Designing a minibinder against an archaeal Toprim domain protein

The target is a Toprim domain-containing protein from a Candidatus Jordarchaeia archaeon, possibly just one domain of it. The site is a mostly helical surface that mixes hydrophobic and charged side chains.

Target sequence: MPCNNLYEELEQFISKLRTISENGTPIVVEGYKDERSLRELGVRGKILRVSGRKLIEVAEELANYEDFLILTDFDRKGQDMALRLLEYLDYHKAELTLSFRRRFKNLTSKVTCAIEGLASSYFTLQNQNNENMEFKVEKFF

Starting binder, 78 residues: SAAEAILEILKANPSPVAKRLRRELKKVEGMDPESKEMKAQLIKILFEMTNSDSFSDEQVAKARKIFKELAEEIKAMQ

Computed backbone of the complex, before any changes:
């Protein structure tokens, strides 16, 4: 699409996260601020925090699910955590993680945010989108 | 082979990330190509490719396919 609406792309990504979580798929994040960000966006299912836990313990819990989504941050540390979790799982059930991390990385390149800032970035873009619509209507009337 | 398929993707990409990953691929050149350790190192390279905005969606899709194939090979070695 030659004219990308960043707000719409982010909304679609968040909508998919909500659906995945509602269907019982656990989402793994690093810490409390990450979880809070997802909760503010309406993600209501299981969220597992890595902070304060051994990675092997988190991996053992993930092994009990039909699928999972590892959304640690895209800095060096967060990528190492995701890879280590997948390694403990012998790289099984990785497709959802690989696809969503790729899509999220593509989006965050445009908004320059981490997981913990996702809600703030979304609401900022939402407000800008609403102001643009109001300006257009006022200008033509 | 997986290593050859990865190298072809990396050679086709001019980015600094691809150049660094080619260097990482060279580090495993002397490893037994059938070993679990070789396959795991290749998976690390593939994971970084899928998490980078320097590769096209087509290149990333190829990387994910190779990742899946290597993961199945590791499983079969248990």
């Amino acid at each position: 699409m030659p004219c990308n609406n960043l707000y719409e792309e982010l909304e679609q990504f968040i909508s998919k996260l909500r659906t995945i979580s509602e269907n019982g798929t656990p989402i793994v994040v690093e810490g409390y601020k990450d979880e809070r960000s997802l909760r503010e966006l309406g993600v209501r299912g299981k969220i597992l925090r890595v902070s304060g836990r051994k990675l092997i313990e988190v991996a053992e819990e993930l092994a009990n699910y039909e699928d999972f989504l590892i959304l640690t941050d895209f800095d060096r540390k967060g990528q190492d955590m995701a890879l280590r979790l997948l390694e403990y799982l012998d790289y099984h059930k990785a497709e959802l993680t690989l696809s969503f991390r790729r899509r999220f990385k593509n989006l965050t390149s445009k908004v320059t945010c981490a997981i913990e800032g996702l809600a703030s970035s979304y609401f900022t873009l939402q407000n800008q989108n609403n102001e643009n619509m109001e300006f257009k209507v006022e200008k033509f009337f | 082979s997986a290593a050859e398929a990865i190298l072809e993707i990396l050679k086709a990409n001019p980015s600094p990330v691809a150049k660094r990953l080619r260097r990482e691929l060279k580090k495993v050149e002397g490893m037994d190509p059938e070993s679990k350790e070789m396959k795991a190192q290749l998976i690390k390279i593939l994971f970084e490719m899928t998490n980078s905005d320097s590769f096209s969606d087509e290149q990333v899709a190829k990387a994910r396919k190779i990742f899946k194939e290597l993961a199945e090979e590791i499983k079969a070695m248990q």

The binder's third and fourth helices and their connecting loop cover target residues including L83, Y91, L98 and R102. All structures and binding effects here are computed, and however plausible, none has been measured. Each candidate makes replacements in the best binder so far, called the template, and is compared with it.

What do T50M, F55D and R64K do together? T50 grazes the target's L98 and R102, F55's backbone hydrogen-bonds to R102, and R64 rests on L98. The predicted effect is negative. M50 packs on L98, D55 keeps the backbone bond, and K64 pairs with the target's E95. The binder's F47 loses the target's R101, but the cause remains uncertain.

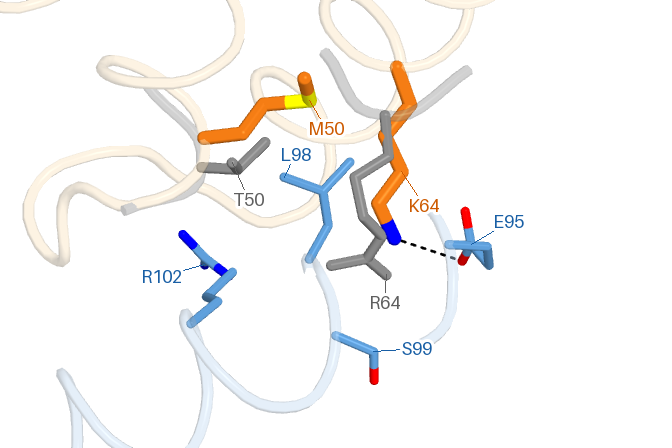
R64K and T50M near the target's E95, L98, S99 and R102, with old side chains gray, new ones orange and target residues blue. Throughout, dashed lines are the polar contacts of just the one model drawn; a bond that most other predictions lack is treated as absent in the text.

How do F47W and I74E fare? F47 nestles among the target's Q79, A82, L83, L86, L98 and R101, while I74 lies against Y91. The calculation disfavors this candidate. W47 keeps most of that packing, but E74 hardly reaches Y91. Either crowding by tryptophan or the lost hydrophobic contact could be responsible.

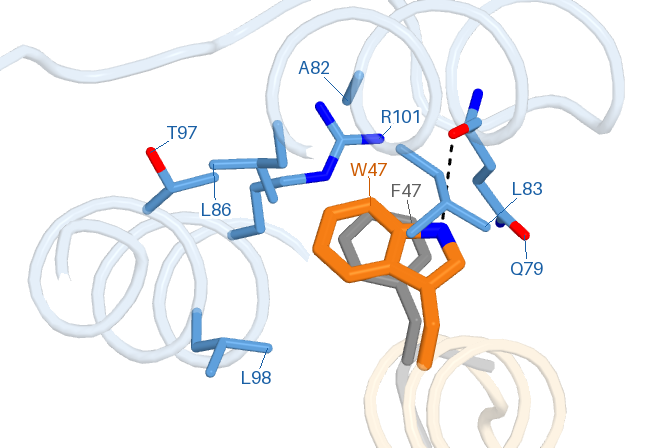
F47W among the target's Q79, A82, L83, L86, L98 and R101.

What about V60E and Q78H? V60 packs against the target's R102, and Q78 has no lasting partner. This candidate is expected to be a weaker binder. E60 still lies against R102 and H78 stays free, so the contacts offer little explanation.

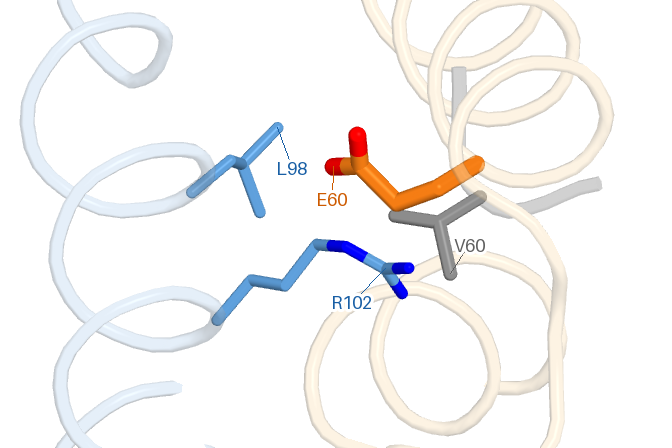
V60E beside the target's L98 and R102.

What follows from D57N, F67I and Q78E? D57 forms a salt bridge with the target's R102, F67 touches Y91, A94 and L98, and Q78 is free. The modelled interface deteriorates sharply. N57 offers only a neutral hydrogen bond, I67 retains only L98, and E78 finds no partner. Losing the charge pair and the ring probably both matter.

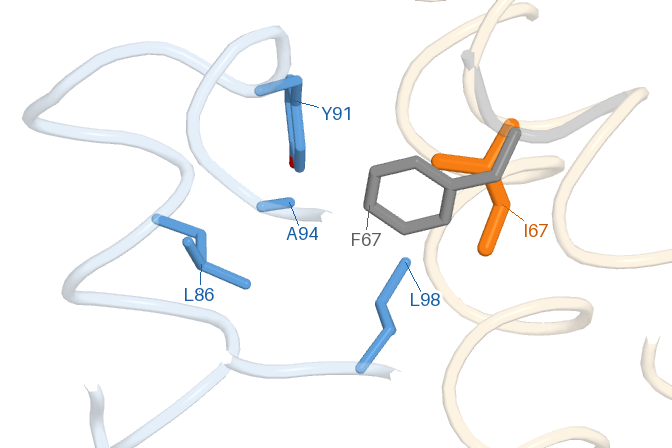
F67I near the target's L86, Y91, A94 and L98.

How does the binder respond to K36Y and T50V? K36 brushes the target's D90, and T50 only skims L98 and R102. The modelled interface improves, and this candidate becomes the template. Y36 hydrogen-bonds to the target's E87, and V50 packs on L98, plausibly because a methyl suits leucine better than threonine's hydroxyl does. The binder's K75 also pairs with the target's D90. Neither replacement can take sole credit.

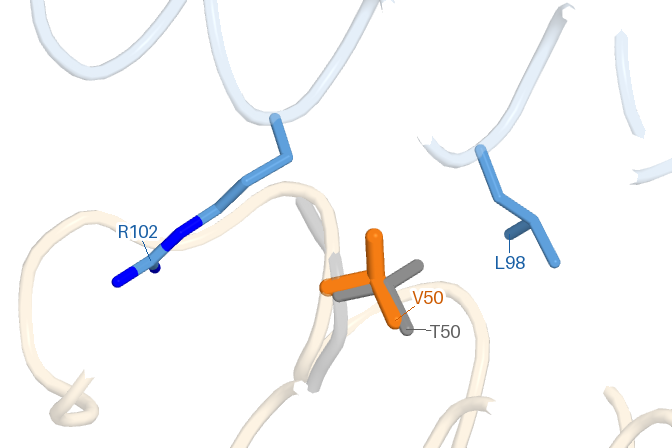
T50V beside the target's L98 and R102.

What happens with R64Y, F67Y and E72R? In this template, R64 pairs with the target's E95 and touches S99, F67 sits against Y91, A94 and L98, and E72 rests on H92. The calculation strongly disfavors the candidate. Both tyrosines make hydrogen bonds, Y64 to E95 and Y67 to the target backbone, while R72 has no steady partner. The binder's A71 and I74 lose the target's Y91, suggesting that the new bonds come at the expense of fit.

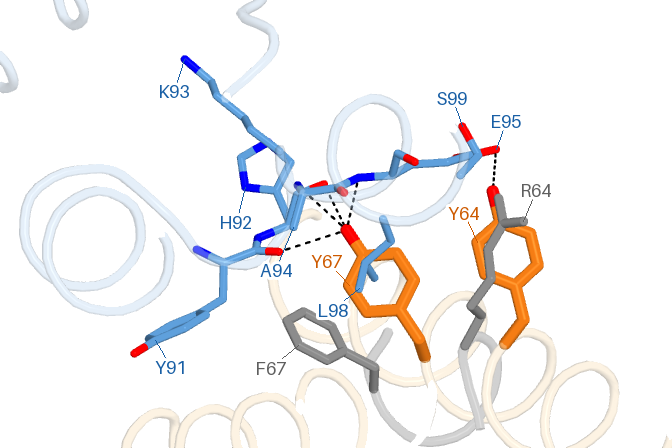
F67Y and R64Y near the target's Y91, H92, A94, E95 and L98.

Where do F47H and S52G lead? F47 packs on the target's Q79, A82, L83 and L98, and S52's backbone bonds to R102. A much weaker binder is expected. G52 keeps the backbone bond, but H47 loses A82 and L98. A smaller, more polar ring probably fills this hydrophobic patch poorly, and glycine may loosen the loop.

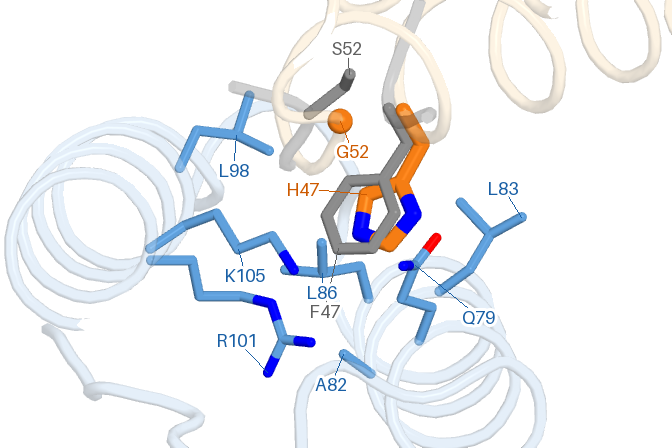
F47H and S52G near the target's Q79, A82, L83, L98 and R101.

What comes of I43W and F67N? Both original residues touch the target's Y91, and F67 also covers A94 and L98. The predicted effect is strongly negative. W43 spreads over L83, L86, Y91 and A94, whereas N67 scarcely meets L98. Extra bulk on one helix apparently cannot make up for a ring lost from the other.

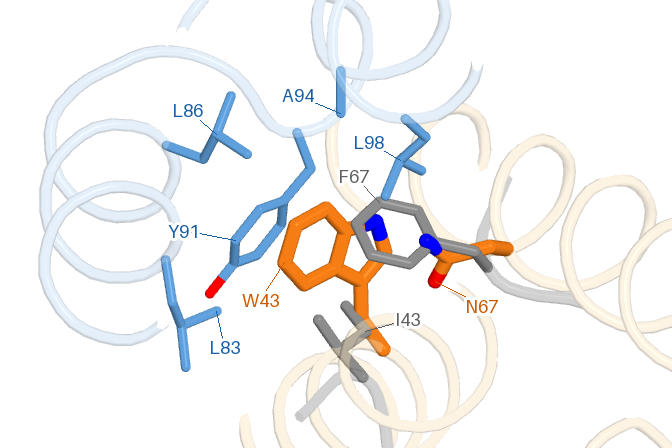
I43W and F67N near the target's L83, L86, Y91, A94 and L98.

What changes with Y36R and N51Q? Y36 hydrogen-bonds to the target's E87, while N51 packs on Q79 and R101 and bonds to the latter. The calculation disfavors the pair. Q51 bonds to both neighbors, but R36 finds no stable partner despite the acidic E87. That lost link may explain the result, as may glutamine's extra length.

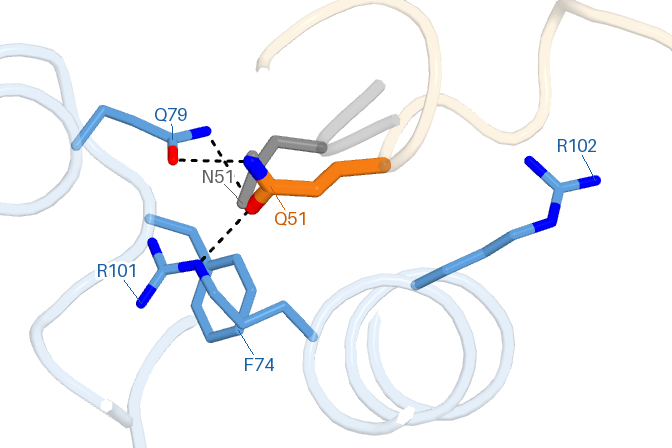
N51Q near the target's F74, Q79, R101 and R102.

What is the effect of I43A and N51S? I43 rests on the target's Y91, and N51 sits against Q79 and R101. The modelled interface deteriorates greatly. A43 still touches Y91, but S51 only grazes its neighbors and loses the bond to R101. Both shorter side chains probably leave gaps.

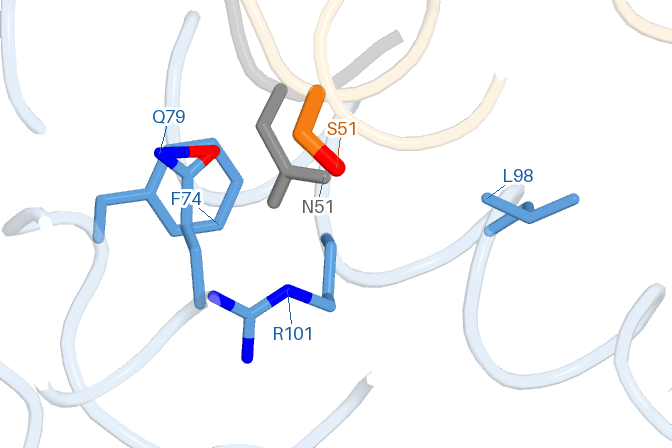
N51S near the target's F74, Q79, L98 and R101.

How do V60E, R64T and I74V combine? V60 touches the target's R102, R64 meets E95 and S99, and I74 packs on Y91. This candidate is expected to be a far weaker binder. E60 gains salt bridges to R102 and K105, but T64 loses E95 and V74 loses Y91. The loop's backbone bonds to R102 also vanish, likely helping to outweigh the new charge pairs.

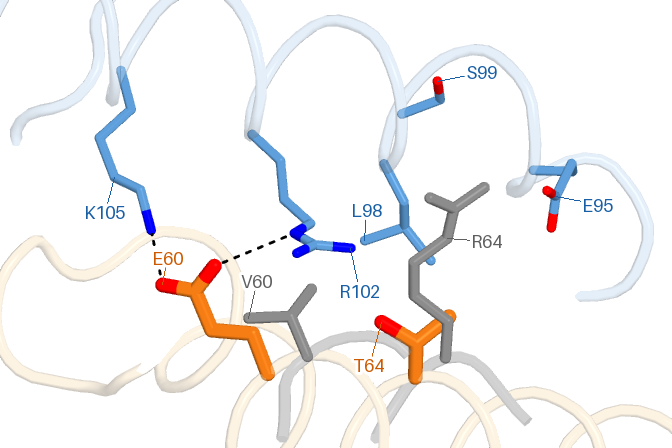
R64T and V60E near the target's E95, L98, R102 and K105.

What results from Y36L and F67E? Y36 bonds to the target's E87, and F67 covers Y91, A94 and L98. The predicted effect is severely negative. No reliable bound arrangement emerges, so new contacts cannot be assigned. Leucine lacks tyrosine's hydroxyl, and burying glutamate against hydrophobic residues would probably be costly.

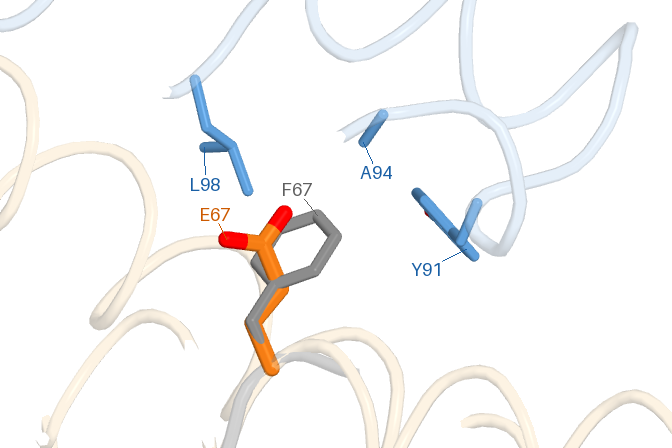
F67E, laid onto the template's pose, near the target's Y91, A94 and L98.

How do N51Y, F67W and K75Y behave? N51 bonds to the target's R101, F67 occupies the patch around A94, and K75 pairs with D90. The calculation heavily disfavors this candidate. Y51 packs on the target's F74 and Q79, W67 reaches L86, and Y75 touches H92. The added packing apparently fails to compensate for the lost links to R101 and D90, and the larger rings may crowd the site.

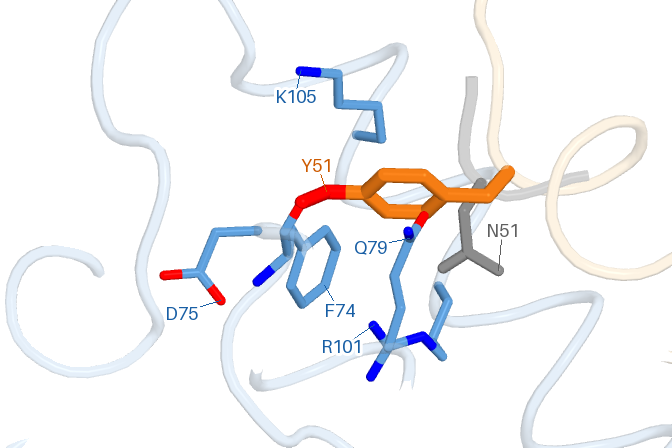
N51Y near the target's F74, Q79, R101 and K105.

What do R64F and K68H bring? R64 meets the target's E95 and S99, while K68 has no regular contact. The modelled interface deteriorates substantially. F64 packs on L98 and S99, and H68 hydrogen-bonds to E95. That bond may be a poor substitute for arginine's salt bridge, and the binder's Y36 and F55 lose their hydrogen bonds too.

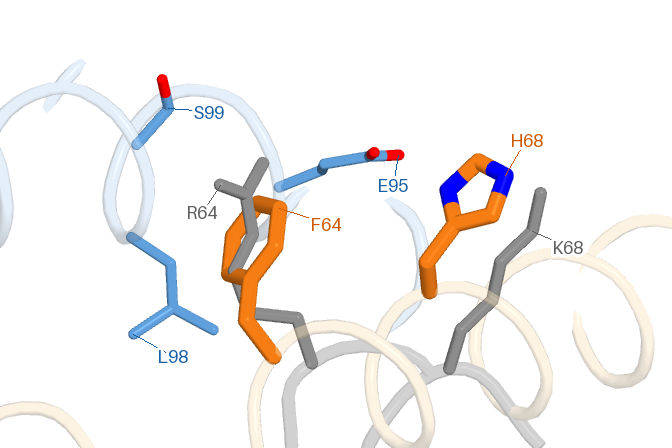
R64F and K68H near the target's E95, L98 and S99.

What happens with A40V, E48Y and E72S? A40 just brushes the target's Y91, E48 grazes Q79, and E72 rests on H92. The candidate is expected to be a stronger binder and becomes the template. Y48 packs on the target's Q79 and L83 and hydrogen-bonds to R76 and D80, while S72 bonds to H92 and V40 stays marginal. Tyrosine's ring and hydroxyl seem well matched to this mixed surface, though its contribution is not isolated.

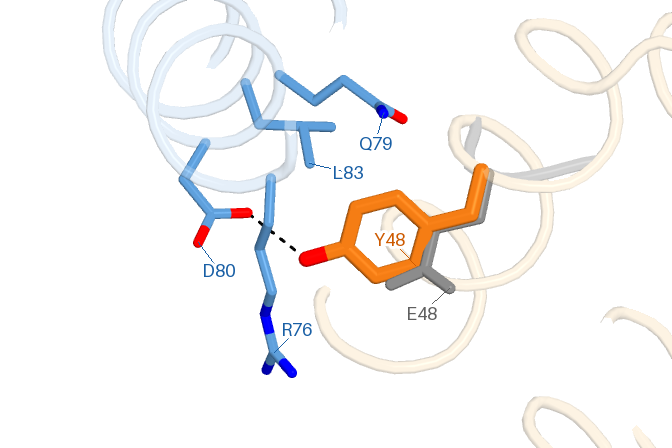
E48Y beside the target's R76, Q79, D80 and L83.

How do Y48A and V50I compare? Y48 engages the target's R76, Q79, D80 and L83, and V50 touches L98. The predicted effect is negative. I50 adds contact with R102, but A48 only skims Q79. This supports a useful role for the tyrosine, although isoleucine may share the blame.

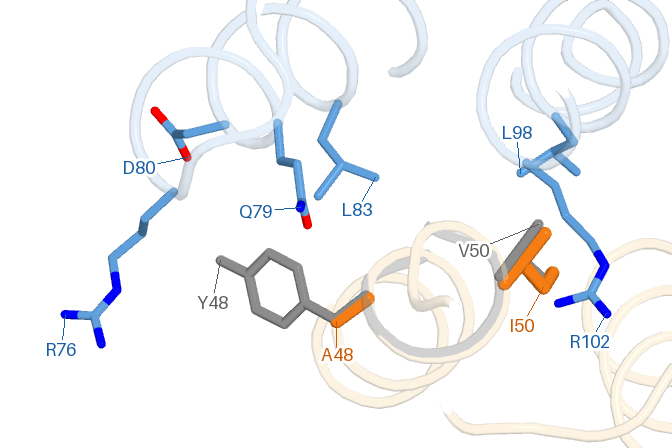
Y48A and V50I near the target's R76, Q79, D80, L83, L98 and R102.

The best design overall carries K36Y, A40V, E48Y, T50V and E72S. Its modelled interface is confident, and it is expected to be a much stronger binder than the starting design.

Final binder: SAAEAILEILKANPSPVAKRLRRELKKVEGMDPESYEMKVQLIKILFYMVNSDSFSDEQVAKARKIFKELASEIKAMQ

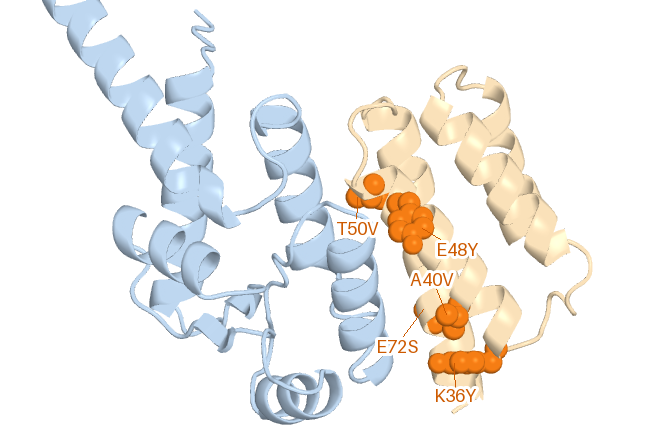
The final complex, with the target pale blue, the binder pale orange and side chains that differ from the start as orange spheres.

The predictions favor a closely fitted hydrophobic center: phenylalanine at binder positions 47 and 67 against the target's A82, L83, Y91, A94 and L98, isoleucine at 43 and 74 against Y91, and valine at 50 against L98. Around it, they favor binder tyrosines at 36, for the target's E87, and at 48, for its R76 and D80. The binder's N51 bonds to the target's R101 and its S72 to H92, while binder residues D57, R64 and K75 pair with the target's R102, E95 and D90. The binder's V60 and loop backbone also hold the target's R102.

The calculations argue against changing the size or polarity of the central phenylalanines, shortening the side chains that meet the target's Y91, or trading established salt bridges for rings. Because replacements come in groups, these preferences are inferences, and extra contacts often fail to improve predicted binding when existing ones are lost.